Mutating a minibinder against a DUF1330 protein

The target is a DUF1330 domain-containing protein from Acinetobacter, and the sequence used here may represent just one domain of it. The site of interest spans helix, strand and loop, and mixes nonpolar side chains with charged ones.

Target sequence: MSAYIILIRKELKNKDEMKTYTTLARQASQGFNAEPIVFYGQSIALENIESDGVAIIKFSSMQEAQDWYRSDAYQQAKKHRDLAGEYIVILTEGLS

Starting binder, a helical design of 64 residues: ENARLKLLKKLRSSLNLKELTIYDSAIFDIREEYRKKGKGISFNEYLDRNVEQIIEYIKKELKK

Every structure and outcome here reflects a computed view of the interface rather than a laboratory measurement. Each candidate is compared with the baseline, meaning the best design so far. Residues of the target are always introduced as such; all other residues, and all mutations, belong to the binder.

At the start, Arg12 reaches the target from the binder's first helix, and the second helix supplies most other contacts, through Leu17, Leu20, Thr21, Asp24, Ser25, Phe28 and Asp29.

Q: Arg12 hydrogen-bonds to the backbone of target Phe39 and rests on target Gly41, while Asp29 forms a salt bridge with target Lys15. Should I worry that Arg12Lys/Asp29Ser might harm binding?

A: Yes, binding is predicted to worsen, so the baseline stays. No reliable pose emerges. Serine lacks the charge for a salt bridge, and lysine lacks arginine's broad hydrogen-bonding group, so either mutation could be responsible.

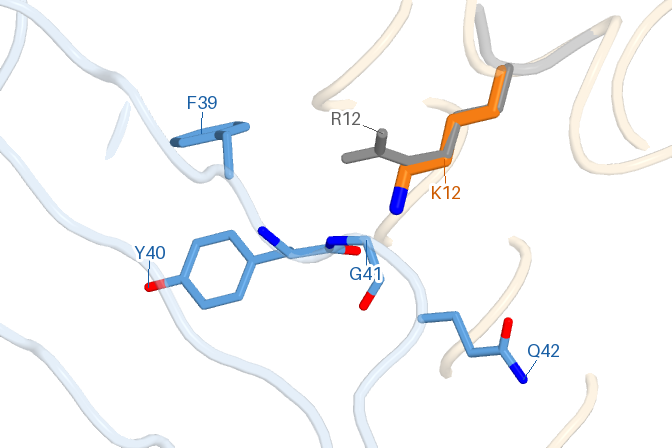
Arg12Lys, overlaid on the earlier pose, with the old side chain gray, the new one orange, and target Phe39, Tyr40, Gly41 and Gln42 blue. The close-ups each come from a single predicted structure, whose polar contacts are dashed; the description keeps to bonds found in a majority of the models.

Q: Ala3 has no steady target contact, Thr21 touches target Lys19 and Thr22, and Ser25 touches target Lys15 and Lys19. Is binding worse or better with Ala3Pro/Thr21Val/Ser25Ala?

A: Neither; predicted binding is about the same, and the baseline stays. Val21 adds a contact with target Phe39 and Asp24 gains target Met18, while Ala25 loses target Lys19. These small shifts may offset one another.

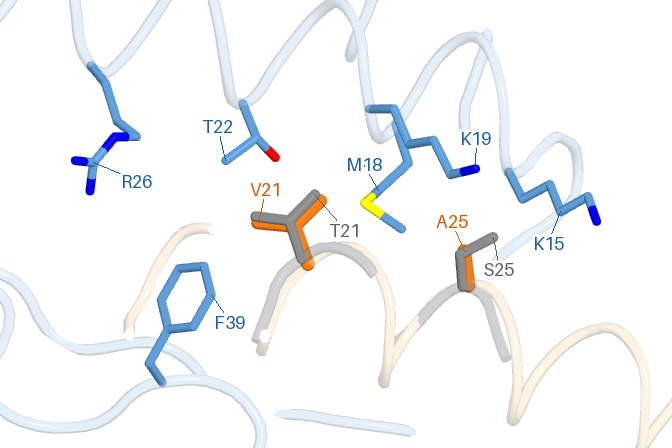
Thr21Val and Ser25Ala with target Lys15, Met18, Lys19, Thr22 and Phe39.

Q: Arg12 holds the target backbone, Leu17 lies against target Pro36 and Phe39, and Thr21 meets target Lys19 and Thr22. What does Arg12Lys/Leu17Phe/Thr21Asn do to binding?

A: It impairs predicted binding and is set aside. The binder's placement becomes uncertain. Arg12Lys is shared with the first candidate, which makes it a suspect, although polar asparagine may also fit poorly at position 21.

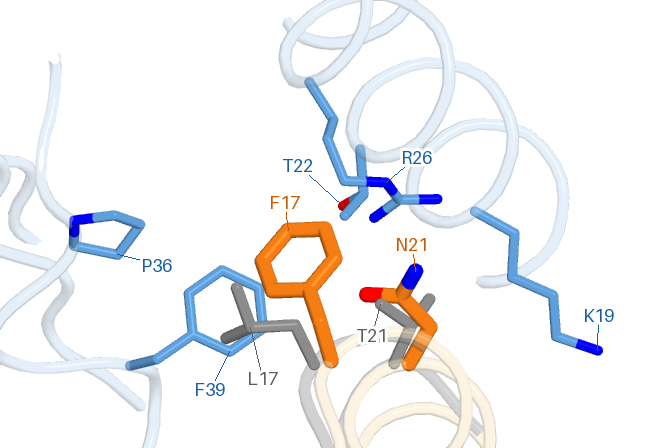
Thr21Asn and Leu17Phe, overlaid on the earlier pose, with target Lys19, Thr22, Pro36 and Phe39.

Q: Leu17 contacts target Pro36 and Phe39, Lys18 grazes target Arg26, and Thr21 touches target Lys19 and Thr22. Does Leu17Phe/Lys18Asp/Thr21Val outperform the baseline?

A: Yes, it is predicted to bind better and becomes the baseline. Phe17 keeps leucine's contacts and extends to target Thr22 and Arg26. Asp18 forms a salt bridge with target Arg26, Val21 sits against target Lys19 and Phe39, and farther along the helix Arg35 pairs with target Glu11. Broader nonpolar packing and the swap of a like charge for an opposite one probably help, though their shares cannot be separated.

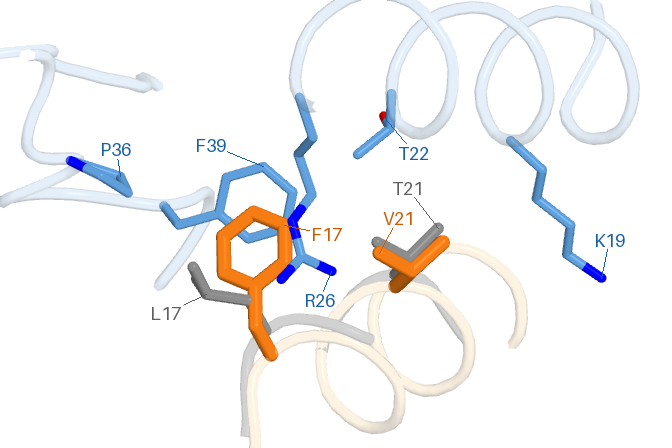
Leu17Phe and Thr21Val with target Lys19, Thr22, Arg26, Pro36 and Phe39.

Q: Phe17 lies among target Thr22, Arg26, Pro36 and Phe39, and Arg31 hydrogen-bonds to the backbone of target Asp52. Does Phe17Thr/Arg31Asn make the binder less effective?

A: Yes, far less effective in the prediction, and it is dropped. No dependable arrangement is found. Both replacements are shorter and may fail to reach the old partners.

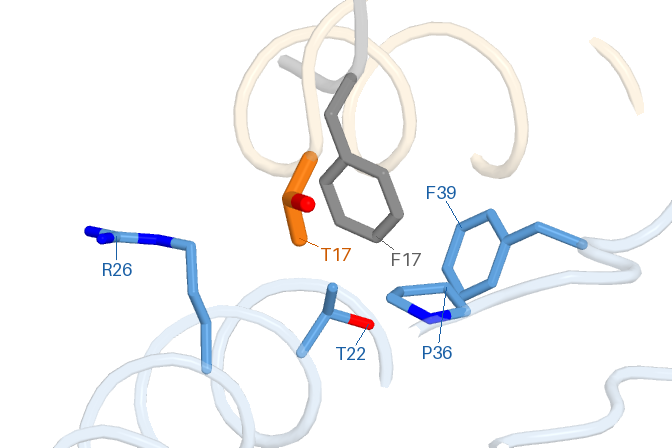
Phe17Thr with target Thr22, Arg26, Pro36 and Phe39.

Q: Leu20 leans on target Phe39, and Phe28 covers target Leu12, Lys13 and Lys15. Would Leu20Val/Phe28Pro improve, impair or maintain binding?

A: It is expected to impair binding severely, so the baseline stands. The complex cannot be modelled with confidence. Proline removes the aromatic ring and, lacking a backbone NH, may disrupt the second helix, while valine has less reach than leucine.

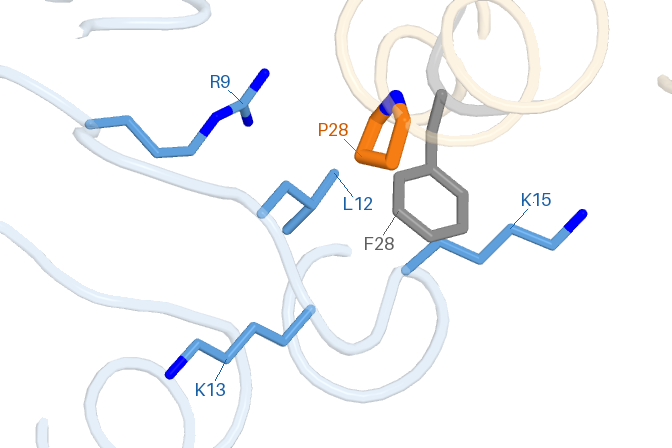
Phe28Pro, overlaid on the earlier pose, with target Arg9, Leu12, Lys13 and Lys15.

Q: Lys9, in the first helix, hydrogen-bonds to target Gln42, and Arg35 pairs with target Glu11. Should I worry about Lys9Ser/Arg35Lys?

A: No, it is predicted to enhance binding, and both mutations are carried forward. Lys35 keeps the salt bridge, while Ser9 has no steady contact. The contacts do not explain the gain, but the hydrogen bond to target Gln42 appears dispensable.

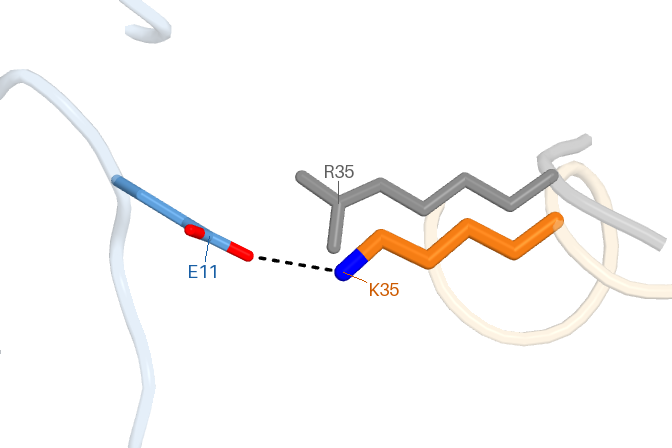
Arg35Lys with target Glu11.

Q: Arg12 engages target Phe39 and Gly41, and Phe28 rests on target Leu12, Lys13 and Lys15. Is binding worse or better with Arg12Leu/Phe28Glu?

A: Far worse, as computed, and the baseline is kept. There is no trustworthy pose to inspect. Leucine's side chain cannot donate a hydrogen bond, and glutamate puts a charge where a ring lay against nonpolar atoms, so both changes plausibly hurt.

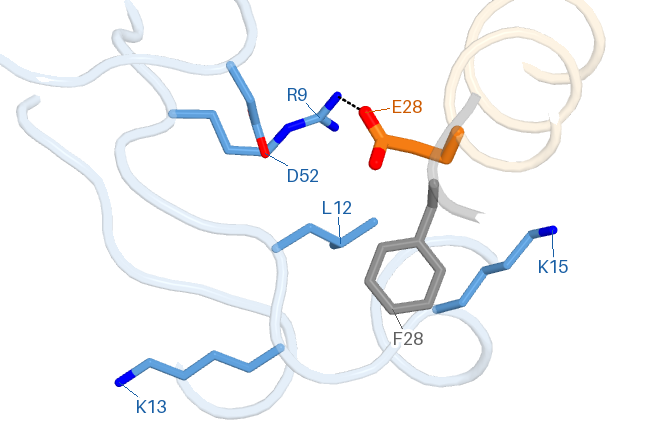
Phe28Glu with target Arg9, Leu12, Lys13, Lys15 and Asp52.

Q: Phe17 occupies the patch around target Pro36 and Phe39, and Phe28 the patch around target Leu12. What does Phe17Gln/Phe28Gln do to binding?

A: It greatly impairs predicted binding and is discarded. The binder finds no clear position. Flexible, polar glutamine is probably a poor substitute for a flat hydrophobic ring, though either position could account for the loss.

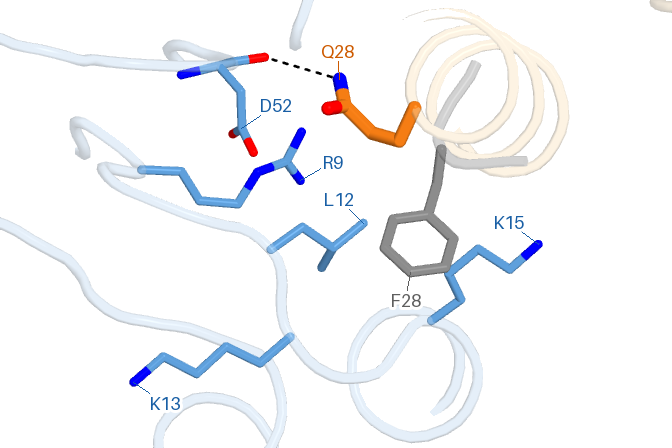
Phe28Gln with target Arg9, Leu12, Lys13, Lys15 and Asp52.

Q: Arg12, Leu20 and Val21 all meet target Phe39, and Val21 also touches target Lys19. Does Arg12Lys/Leu20Ile/Val21Phe outperform the baseline?

A: No, it is predicted to underperform by a wide margin and is not kept. Its placement is unresolved. A bulky ring at 21 and altered branching at 20 might crowd target Phe39, and lysine at 12 is again a suspect.

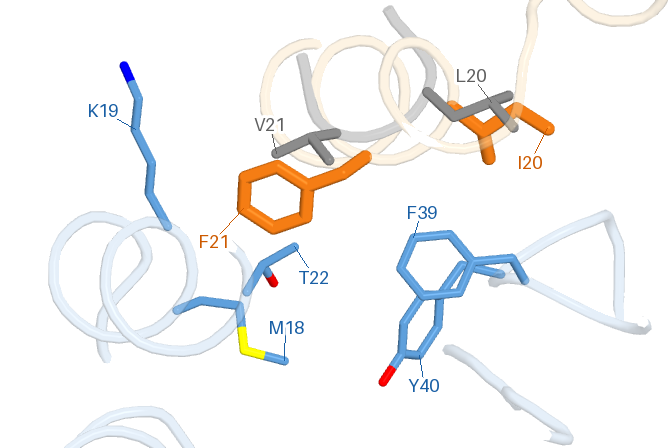
Val21Phe and Leu20Ile with target Met18, Lys19, Thr22, Phe39 and Tyr40.

Q: Arg12 bonds to the backbone of target Phe39, Phe17 lies against target Arg26 and its neighbors, and Asp18 pairs with that same arginine. Does Arg12Gln/Phe17Arg/Asp18Glu make the binder less effective?

A: Yes, predicted binding weakens, and the baseline stays. Gln12 hydrogen-bonds to the backbone of target Tyr40 and Gly41, and Glu18 keeps the salt bridge. Arg17, however, brings a positive charge close to target Arg26, a likely penalty. Elsewhere, Leu20 slips from target Phe39 to target Gly41, and Asp24 and Arg31 lose their packing against target Tyr40 and Asp52, respectively.

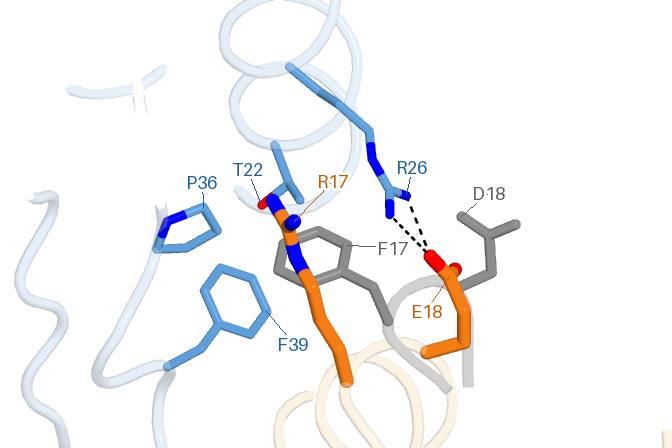
Phe17Arg and Asp18Glu with target Thr22, Arg26, Pro36 and Phe39.

Q: Tyr34 in the second helix and Asp48 in the third have no steady target contacts. Would Tyr34Trp/Asp48Glu improve, impair or maintain binding?

A: It is expected to roughly maintain binding, and the baseline is unchanged. Neither new residue engages the target, which probably explains why these conservative swaps matter little.

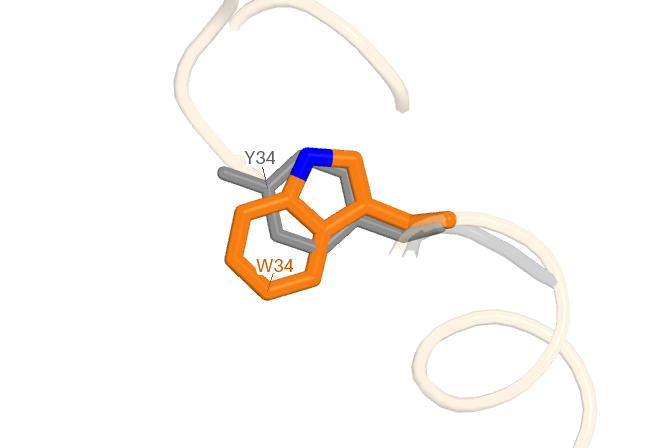
Tyr34Trp, with no target residue close enough to draw.

Q: Arg12 contacts target Phe39 and Gly41, and Asp29 pairs with target Lys15. Should I worry that Arg12Asn/Asp29Gln might harm binding?

A: Yes, binding is predicted to worsen sharply, and the candidate is dropped. No convincing complex emerges. Asparagine may be too short to reach the target backbone, and neutral glutamine gives up the charge pairing.

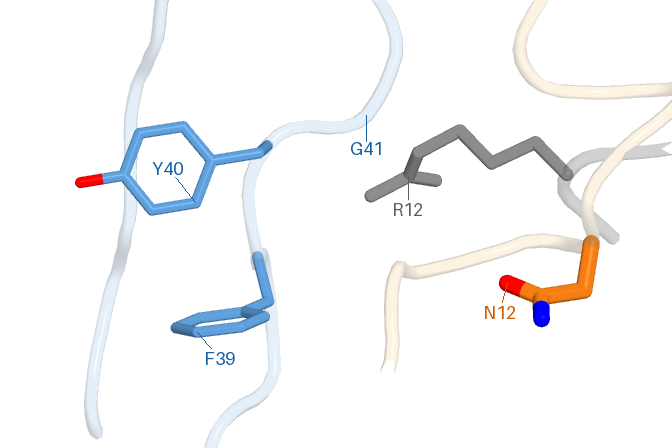
Arg12Asn with target Phe39, Tyr40 and Gly41.

Q: In the second helix, Ile22 makes no lasting target contact and Ser25 touches target Lys15. Is binding worse or better with Ile22Thr/Ser25Ala?

A: Neither; modelled binding is about the same, so the baseline remains. Thr22 stays out of the interface, and Ala25 still touches target Lys15. As in the second candidate, the serine hydroxyl seems unnecessary.

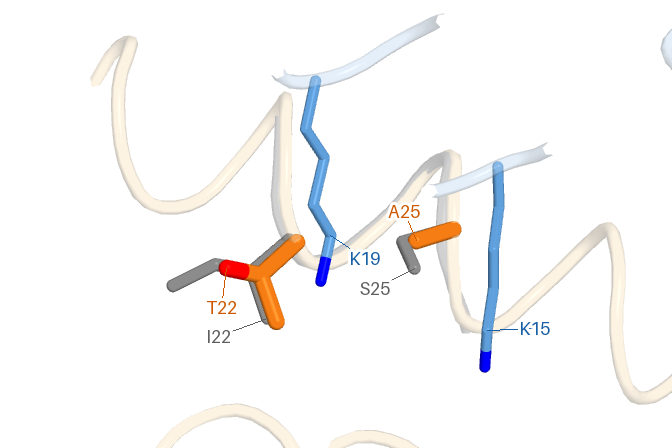
Ser25Ala and Ile22Thr with target Lys15 and Lys19.

Q: Arg12 bonds to the backbone of target Phe39 and rests on target Gly41, while Leu62, in the third helix, lies outside the interface. What does Arg12His/Leu62Ile do to binding?

A: It enhances predicted binding and becomes the baseline. His12 hydrogen-bonds to the backbone of target Phe39 and Gly41 and still rests on that glycine. Asp29 loses its packing against target Lys15 but keeps the salt bridge. Histidine's compact, polar ring may suit the exposed backbone around a glycine. It is the likelier contributor, since Ile62 has no steady contact, but it is not tested alone.

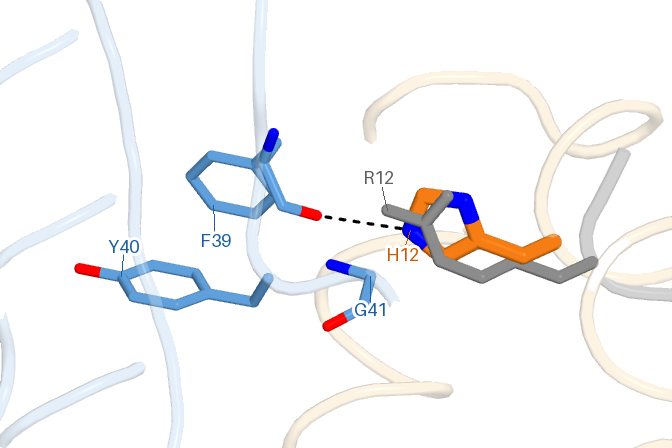
Arg12His with target Phe39, Tyr40 and Gly41.

Q: Glu1 at the chain's start, Ile27 in the second helix and Phe43 in the third all lack steady target contacts. Does Glu1Ser/Ile27Met/Phe43Ile outperform the baseline?

A: Yes, it is predicted to outperform, and all three mutations are kept. None of them engages the target directly, but Arg31 gains a salt bridge with target Asp52 while also approaching the like charge of target Arg9. A subtle repacking of the binder may be involved, though the contacts do not settle the cause.

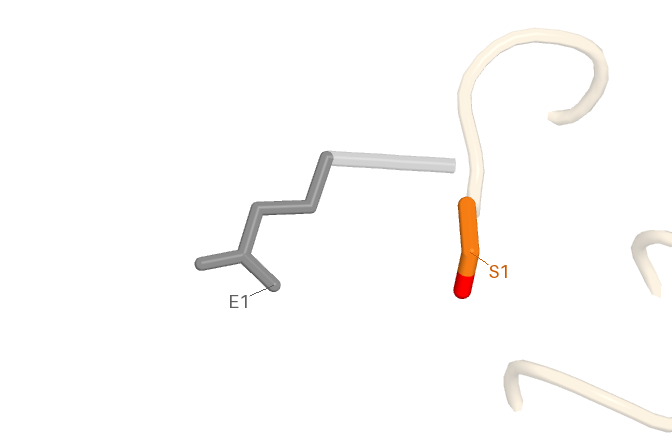
Glu1Ser, with the old binder overlaid on the new pose and no target residue close enough to draw.

Q: Ser9 only brushes target Gln42, Asp18 pairs with target Arg26, and Asp24 pairs with target Arg9 while touching target Tyr40. Does Ser9Phe/Asp18Ser/Asp24Met make the binder less effective?

A: Yes, much less effective as modelled, and the baseline holds. Phe9 lies against target Gln42, and Met24 against target Met18, Thr22, Phe39 and Tyr40, but the salt bridges from 18 and 24 disappear. Phe17 also loses target Pro36, and Val21 trades target Phe39 for target Lys19. The added nonpolar contact apparently cannot make up for the lost charge pairs and shifted packing.

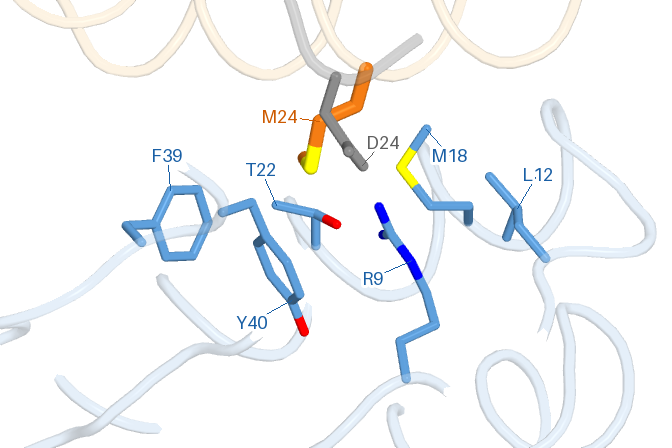
Asp24Met with target Arg9, Met18, Thr22, Phe39 and Tyr40.

Q: His12 bonds to the backbone of target Phe39 and Gly41, Phe17 covers the patch around target Pro36, and Arg31 pairs with target Asp52. Would His12Lys/Phe17Glu/Arg31Tyr improve, impair or maintain binding?

A: It is expected to impair binding greatly and is set aside. The binder cannot be placed reliably. Backbone bonding, aromatic packing and a charge pair are probably disturbed together, so no single mutation can be blamed.

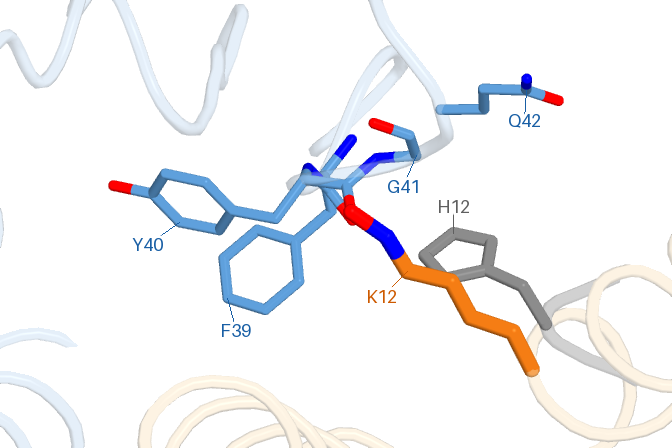
His12Lys with target Phe39, Tyr40, Gly41 and Gln42.

Q: Phe17 contacts target Thr22, Arg26, Pro36 and Phe39, and Val21 also leans on target Phe39. Should I worry about Phe17Leu/Val21Glu?

A: Yes, binding is predicted to worsen, and the baseline stays. Leu17 retains only target Pro36. Glu21 touches target Thr22 and Phe39 and forms a salt bridge with target Arg26, but this seems insufficient to replace the ring's broad packing.

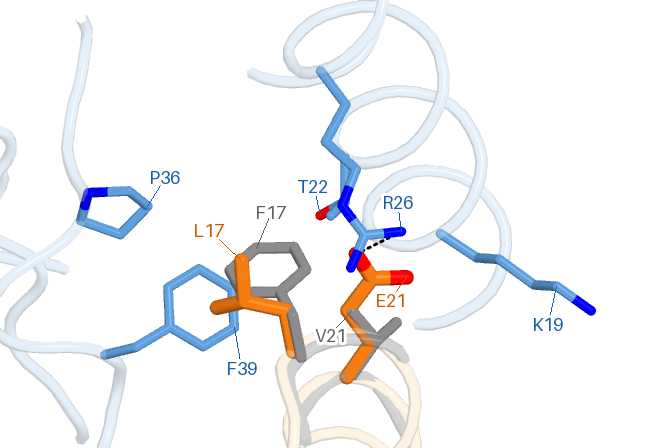
Phe17Leu and Val21Glu with target Lys19, Thr22, Arg26, Pro36 and Phe39.

The best design overall is the baseline reached with Glu1Ser/Ile27Met/Phe43Ile, which also carries Leu17Phe/Lys18Asp/Thr21Val, Lys9Ser/Arg35Lys and Arg12His/Leu62Ile. It is predicted to bind far better than the starting binder, and its interface is modelled with confidence.

Final binder: SNARLKLLSKLHSSLNFDELVIYDSAMFDIREEYKKKGKGISINEYLDRNVEQIIEYIKKEIKK

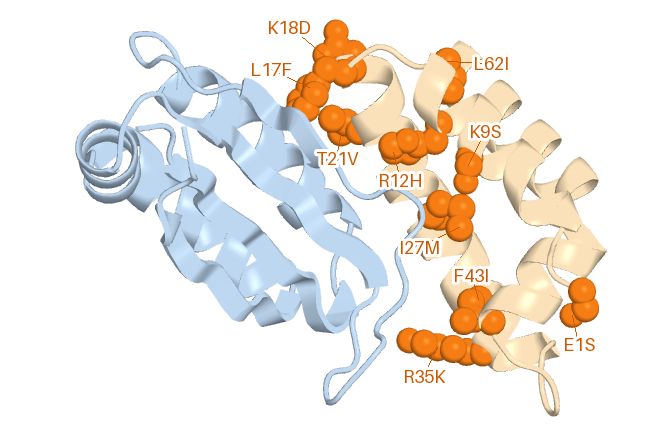
The final complex, with the target pale blue, the binder pale orange, and side chains that differ from the start as orange spheres.

For this target, the predictions favor a hydrophobic stripe along the binder's second helix. Phenylalanine at 17 spans target Thr22, Arg26, Pro36 and Phe39, the aliphatic Leu20 and Val21 meet target Phe39, and phenylalanine at 28 covers target Leu12, Lys13 and Lys15. At position 12 they favor a side chain that hydrogen-bonds to the target backbone around Phe39 and Gly41, with histidine in the best design.

They also favor complementary charges along that stripe: Asp18 for target Arg26, Asp24 for target Arg9, Asp29 for target Lys15, Arg31 for target Asp52, and lysine or arginine at 35 for target Glu11. Position 25 accepts serine or alanine, and positions outside the interface may still matter indirectly.

The predictions disfavor candidates with smaller or polar residues at 17, proline or polar residues at 28, lysine, leucine or asparagine at 12, a bulky ring at 21, or neutral residues in place of the paired charges at 18, 24, 29 and 31. Because these mutations always arrive with others, the advice is firmest where the pattern repeats: keep the rings at 17 and 28, and avoid lysine at 12.